# Reading the interface of a minibinder for an Alistipes YbjN domain-containing protein

The starting design is a 63-residue minibinder with a short strand and two helices, modelled against a YbjN domain-containing protein from Alistipes.

Target: MKKLTFTLLFLLGAIGTLSAQSTVKSDIFAFLGVEGYVPSYDQDGDISVKIQGISYYVIVQDLSSENSSYVEMKASFSTDTPLAKLLAISNDFNRNKYLCKCSAYSDDEQNIFTVSMEFISDNSANTLFQMRHALRLLPGWIDEFTARLD

Starting binder: GEVDVAIFSTEMLYLLYFGLQRLKRMLLASGDDSPAARALLAEIDEGMRFIMEELAERKAAAQ

Modelled complex:
């Protein structure tokens, strides 16, 4: 007996005129929660979530002049693999995979690669659509990148 | 009055969940801890749980 009251439905209608850019980050947070994950906000206000062993950050930047938000969902990994190899794999992914953004850099003590998906959104339905794709695509890209490190 | 969550499309269930999360955030930010506010918060939490359960059931049925 899973039911919503008319009171909740009325209140949802009343708040439906909120600014689209102010809702993108909260919609992503809600999406991750309803999927059964445990998101949190870090000290910079970015969303942090662990999904099936992978730690993700979701960065949301308001594009106020365009009444929208930029979003990047990303995972970063440290490795002993030489930076030149990470850059070559990253370039290959960027050239050959739709929507994928990869990069690599050295931190004093280690090499790091990042796999991410970026999008722009100004409404809850598009945010939902894009996030469902991000959750579907990122694990496969990460698995493939990692397999090439051997 | 009440509405069964099962009548909504999967997309609508997500959008309703997002709205309830926003409503919860607004209620908590208001600082209102009256009995009425606490009852509304409980109602929001229950609605969110029902939507989550319905979405999980649909995923299991699809796989």
């Amino acid at each position: 007996m899973k039911k919503l009251t008319f009171t909740l439905l009325f209140l949802l209608g009343a708040i439906g005129t909120l600014s689209a850019q102010s809702t993108v980050k909260s919609d992503i947070f809600a999406f991750l929660g309803v999927e059964g994950y445990v998101p949190s906000y870090d000290q910079d206000g970015d969303i942090s979530v662990k999904i099936q062993g992978i730690s993700y950050y979701v960065i949301v930047q308001d594009l106020s002049s365009e009444n929208s938000s930029y979003v990047e969902m990303k995972a970063s990994f440290s490795t002993d693999t030489p930076l030149a190899k990470l850059l070559a794999i990253s370039n290959d992914f960027n050239r050959n995979k739709y929507l994928c953004k990869c990069s690599a850099y050295s931190d004093d003590e280690q090499n790091i690669f990042t796999v991410s998906m970026e999008f722009i959104s100004d409404n809850s339905a598009n945010t939902l659509f894009q996030m469902r794709h991000a959750l579907r695509l990122l694990p496969g890209w990460i698995d493939e990148f990692t397999a090439r490190l051997d | 009055g009440e509405v069964d969550v099962a009548i909504f499309s999967t997309e609508m269930l997500y959008l309703l969940y997002f709205g309830l999360q926003r409503l919860k955030r607004m209620l908590l930010a208001s600082g209102d801890d009256s009995p009425a506010a606490r009852a509304l918060l409980a109602e929001i939490d229950e609605g969110m749980r029902f939507i989550m359960e319905e979405l999980a059931e649909r995923k299991a049925a699809a796989q």

The binder's strand pairs with the target's N-terminal strand around Leu4. Its first helix lies against target helices bearing Leu8, Leu12, Phe31 and Leu128, while its second reaches the target's Lys2 and Glu35.

All structures and outcomes here come from computational prediction, not lab measurement. Mutations are always in the binder, and each variant is built on and compared with the baseline, the best design up to that point.

## 1. F50N

Binder Phe50 rests against target Lys2 and Lys3. If F50N is introduced, the predicted verdict for binding is no real change. Asn50 still touches Lys2 and hydrogen-bonds to the Lys3 backbone, perhaps making up for the lost ring. Phe50 stays for now.

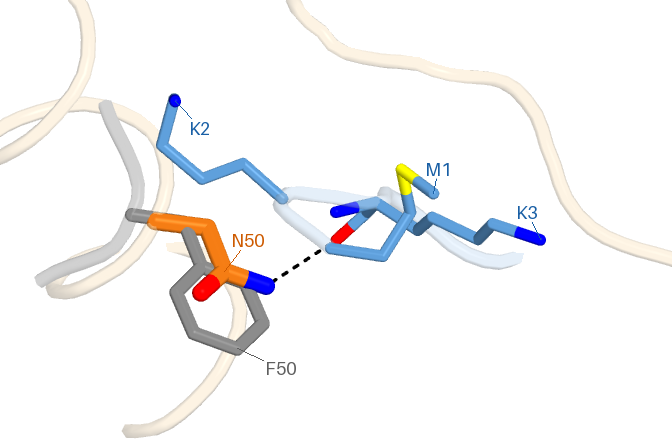
F50N near target Met1, Lys2 and Lys3, with the old side chain gray, the new one orange and target residues blue. In every panel, a dashed line is a polar contact in that particular model; the text goes by what most predictions agree on, which may be fewer bonds.

## 2. M26K

Binder Met26 leans on target Ile15. Against the baseline, M26K roughly ties on predicted affinity. The lysine finds no lasting partner, suggesting that this hydrophobic contact contributes little. Met26 is retained.

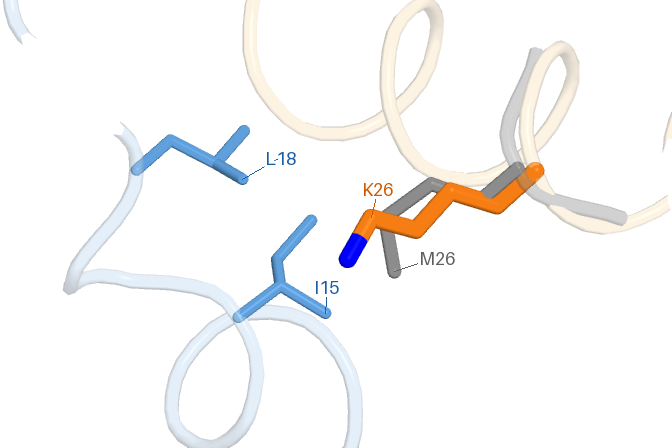
M26K beside target Ile15 and Leu18.

## 3. M52K

Binder Met52, in the second helix, contacts target Val34. With M52K installed, the design is predicted to be a superior binder. Lys52 keeps that contact and hydrogen-bonds to the backbone of target Gly33. Lysine probably suits this helix end because it offers both a hydrocarbon stem and a positive tip. M52K enters the baseline.

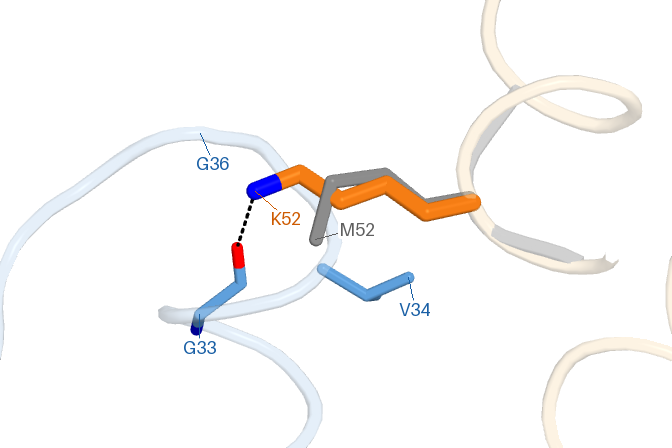
M52K with target Gly33, Val34 and Gly36.

## 4. K59H

Binder Lys59 forms a salt bridge with target Glu35. If K59H goes in, the forecast is impaired binding. Histidine only grazes Glu35, presumably being too short and too rarely charged to hold the bridge. Lys59 stays.

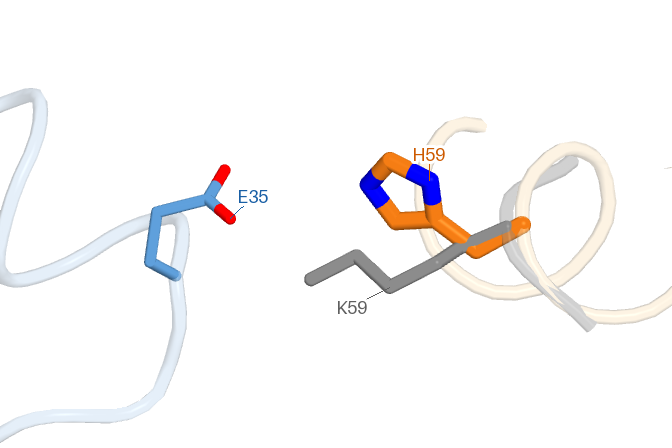
K59H opposite target Glu35.

## 5. F50N+K59R

Here binder Phe50, on target Lys2 and Lys3, changes together with Lys59, the partner of target Glu35. The double variant beats the baseline on predicted affinity. Asn50 again bonds to the Lys3 backbone, and Arg59 lies against Glu35 while keeping the salt bridge. Binder Val3 loses touch with target Leu9.

Since F50N alone was neutral, arginine's broader charged group is the likelier cause, though K59R is not tested alone. Both mutations carry forward.

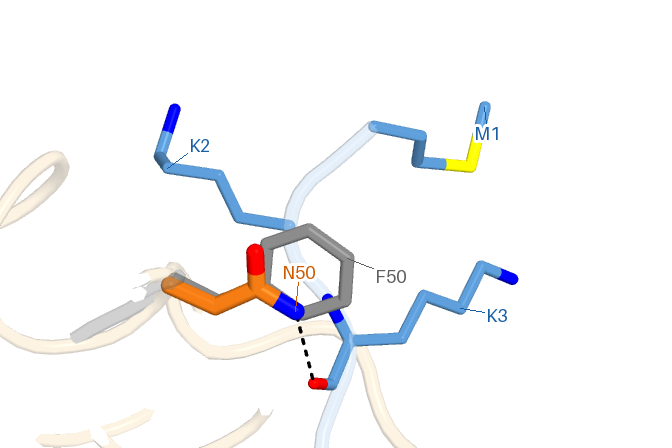
The F50N mutation of this pair, near target Met1, Lys2 and Lys3.

## 6. R59D

Binder Arg59 now pairs with target Glu35. With R59D in place, the model expects a far inferior binder. It cannot place the variant reliably, so there are no new contacts to read. Swapping a salt bridge for two facing acids is the plausible cause. Arg59 remains.

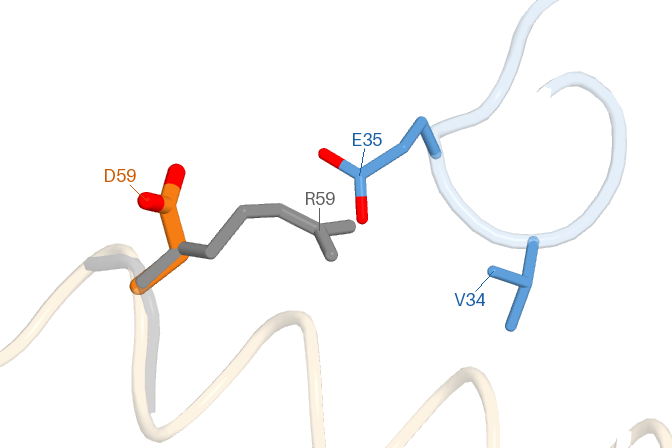
R59D laid onto the earlier design's pose, with target Val34 and Glu35.

## 7. E43V

Binder Glu43 hydrogen-bonds to target Thr5 and touches both Thr5 and Leu8. If E43V is made, predicted binding is essentially unchanged. Valine keeps only the Leu8 contact, so the hydrogen bond looks dispensable. The baseline keeps Glu43.

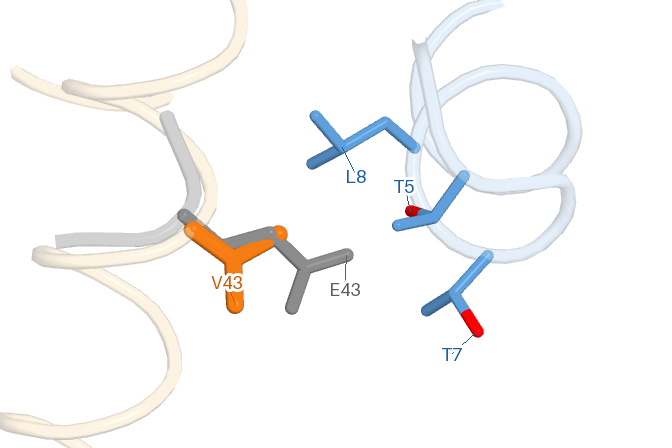
E43V near target Thr5, Thr7 and Leu8.

## 8. G1F

Binder Gly1 makes a main-chain hydrogen bond with target Phe6. Against the baseline, G1F about draws on computed affinity. The bond survives, as it needs no particular side chain, and binder Val3 regains target Leu9 without evident benefit. G1F is not adopted.

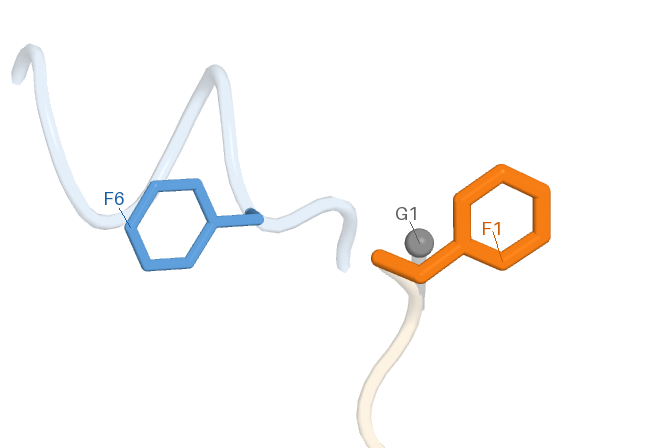
G1F next to target Phe6.

## 9. F18H+K52M

Binder Phe18 sits among target Asp27, Ala30, Phe31 and Leu128, while Lys52 engages target Gly33 and Val34. With F18H+K52M installed, the prediction is a much poorer binder. No trustworthy pose emerges. K52M undoes an earlier gain, and a polar histidine probably fits the largely hydrophobic site poorly, but their shares cannot be separated. Neither is kept.

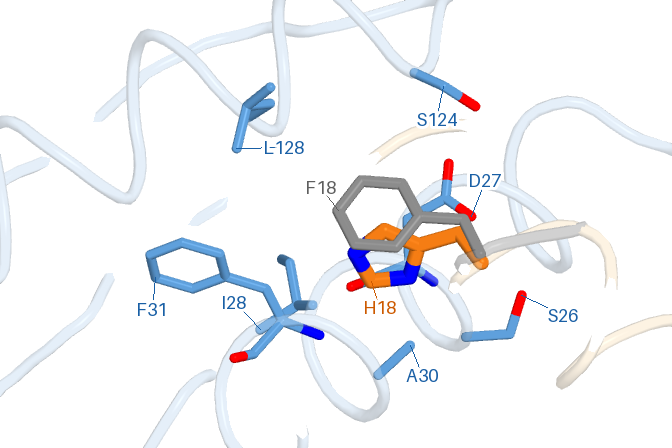
F18H laid onto the earlier design's pose, with target Asp27, Ala30, Phe31 and Leu128.

## 10. L16I+K52R

Binder Leu16 only brushes target Leu4, Leu9 and Leu12, and Lys52 bonds to the backbone of target Gly33. If L16I+K52R is introduced, the computed verdict is little change. Ile16 settles against Leu4 and Leu12, while Arg52 touches Val34 without the Gly33 bond. The effects may cancel, or positive charge at 52 may matter more than that bond. The baseline stands.

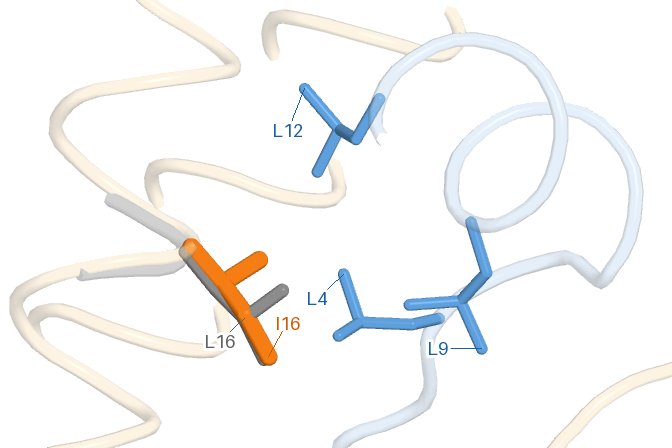
L16I with target Leu4, Leu9 and Leu12.

## 11. Y14R

Binder Tyr14 contacts target Phe31, Val34, Glu35 and Leu128, and hydrogen-bonds to Glu35. Against the baseline, Y14R loses heavily on predicted affinity. The model finds no dependable arrangement. A flexible, charged chain is probably a poor substitute for a ring on this mostly nonpolar patch. Tyr14 stays.

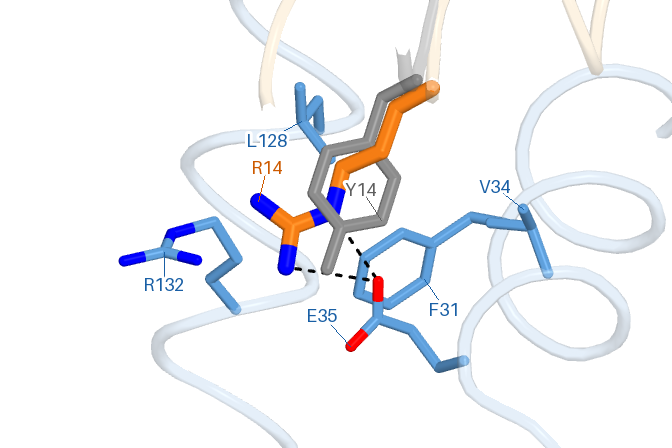
Y14R among target Phe31, Val34, Glu35, Leu128 and Arg132.

## 12. Q21H

Binder Gln21 touches target Ala30. With Q21H installed, the design is expected to be a far superior binder. His21 spreads across Ser26, Phe29 and Ala30, and its flat ring likely covers this helix face better than glutamine does. This becomes the baseline.

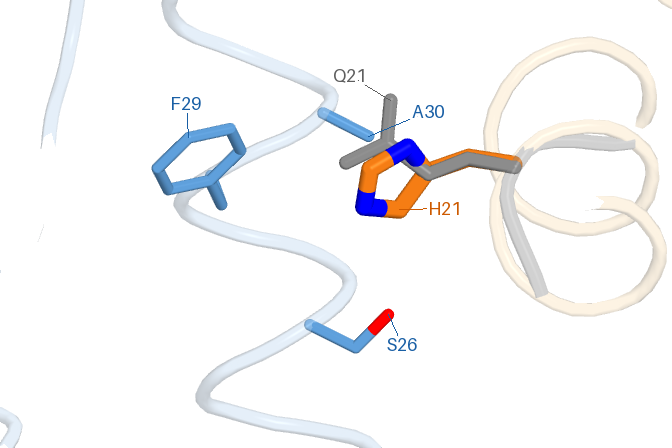
Q21H against target Ser26, Phe29 and Ala30.

## 13. E53D

Binder Glu53 hardly reaches target Lys2. If E53D is introduced, predicted binding stays about level. Aspartate is just as marginal, so side-chain length seems unimportant at this edge. Glu53 is left in place.

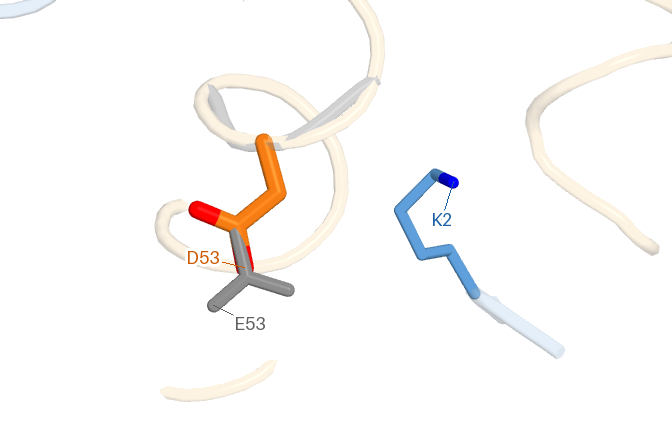
E53D near target Lys2.

## 14. L15A+I51L

Binder Leu15 rests on target Ser124, while Ile51 has no persistent target contact in this baseline. The L15A+I51L variant falls far behind on predicted affinity. Ala15 no longer holds onto the target, although Leu51 reaches target Leu4. Lost bulk at 15 is a reasonable suspect, but neither mutation is isolated. Both are dropped.

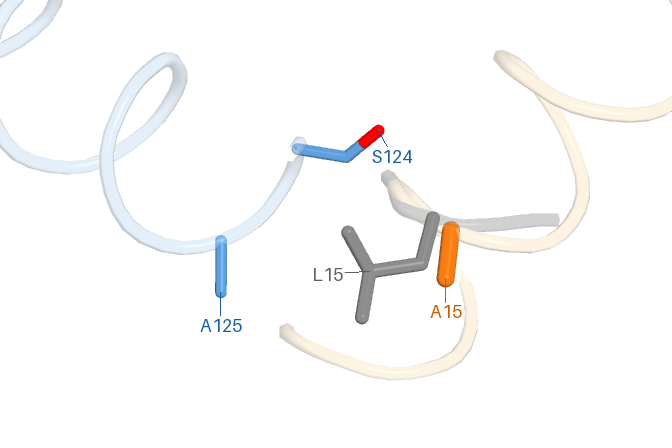
L15A beside target Ser124 and Ala125.

## 15. H21D+R59K

Binder His21 covers target Ser26, Phe29 and Ala30, and Arg59 lies against target Glu35. With H21D+R59K in place, the model predicts an inferior binder. Asp21 touches only Ala30, and Lys59 keeps the salt bridge without the extra packing. Either loss could contribute, so the baseline holds.

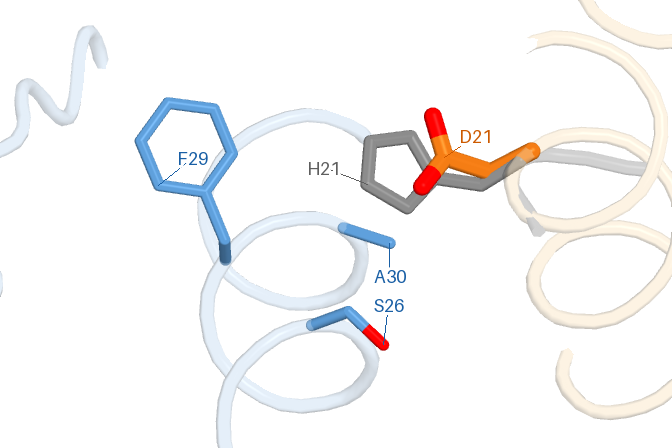
H21D with target Ser26, Phe29 and Ala30.

## 16. Y14R

This mutation returns on the His21 baseline, where binder Tyr14 still spans target Phe31, Val34, Glu35 and Leu128. If it is introduced here, the predicted verdict is severe impairment.

This time there is a pose to inspect. Arg14 bridges to Glu35 and touches Leu128, but gives up Phe31 and Val34 and sits near the like-charged target Arg132. Binder Phe18, His21 and Leu55 pick up contacts with target Ser124, Ser26 and Val34, respectively. These apparently cannot offset the lost ring and the repulsion, and Tyr14 is retained.

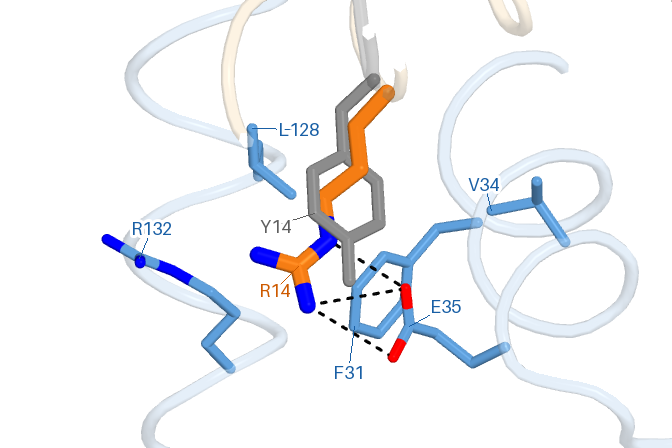
Y14R with target Phe31, Val34, Glu35, Leu128 and Arg132.

## 17. R22L+K52I

Binder Arg22 touches target Thr23, forms a salt bridge with Asp27 and hydrogen-bonds to Ser124. Binder Lys52 engages target Gly33 and Val34. Against the baseline, R22L+K52I loses badly on computed affinity.

Leu22 merely skims target Ile15, and Ile52 keeps only Val34. Binder Leu23 and Met26 also leave Ile15, and Arg59 stops packing against Glu35. Removing charged, hydrogen-bonding groups probably explains the drop, though the blame cannot be divided. Neither mutation is kept.

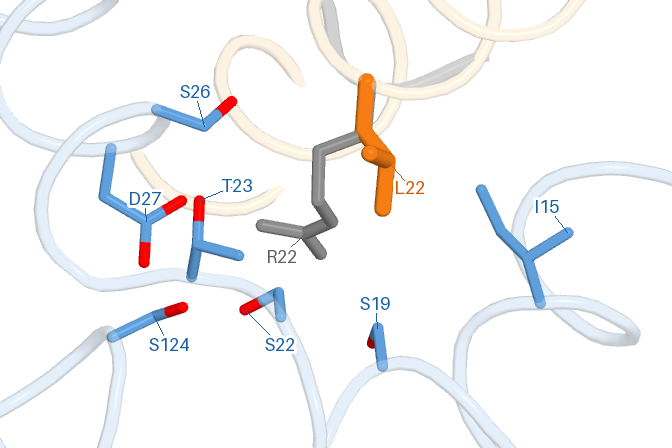
R22L with target Ile15, Thr23, Asp27 and Ser124.

## What this target wants from a binder

The best design is variant 12, carrying Q21H+F50N+M52K+K59R. It is predicted to bind far better than the start, with a confidently modelled interface.

Final binder: GEVDVAIFSTEMLYLLYFGLHRLKRMLLASGDDSPAARALLAEIDEGMRNIKEELAERRAAAQ

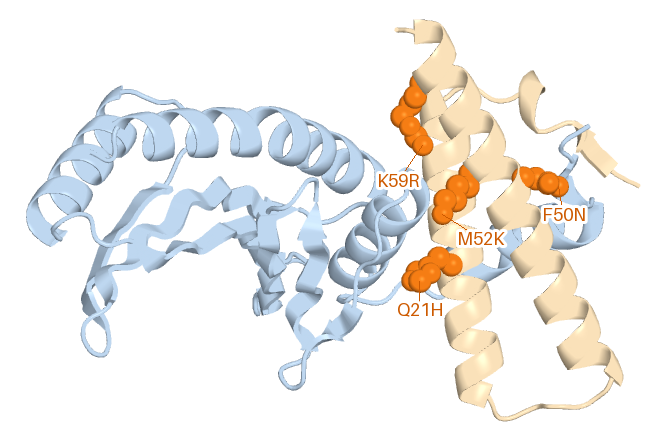
The final complex, with the target pale blue, the binder pale orange and side chains that differ from the start as orange spheres.

The predictions favor rings on the binder's first helix: Tyr14 over target Phe31, Val34 and Leu128, and His21 across target Ser26, Phe29 and Ala30. Binder Phe18, Leu15 and Arg22 also look worth keeping, for aromatic packing, bulk and a salt bridge to target Asp27 respectively, though each was changed only in a pair.

On the second helix, the predictions favor long, positive side chains: lysine at 52 by target Gly33 and Val34, and arginine at 59 facing target Glu35. The binder's strand pairs through its backbone throughout the final model's N-terminal contact, and positions 1, 26, 43, 50 and 53 tolerate the substitutions tried.

They argue against arginine at 14, near target Arg132, and against histidine or especially aspartate at 59. Paired mutations also caution against a polar residue at 18, a small one at 15, an acid at 21, and purely hydrophobic ones at 22 and 52.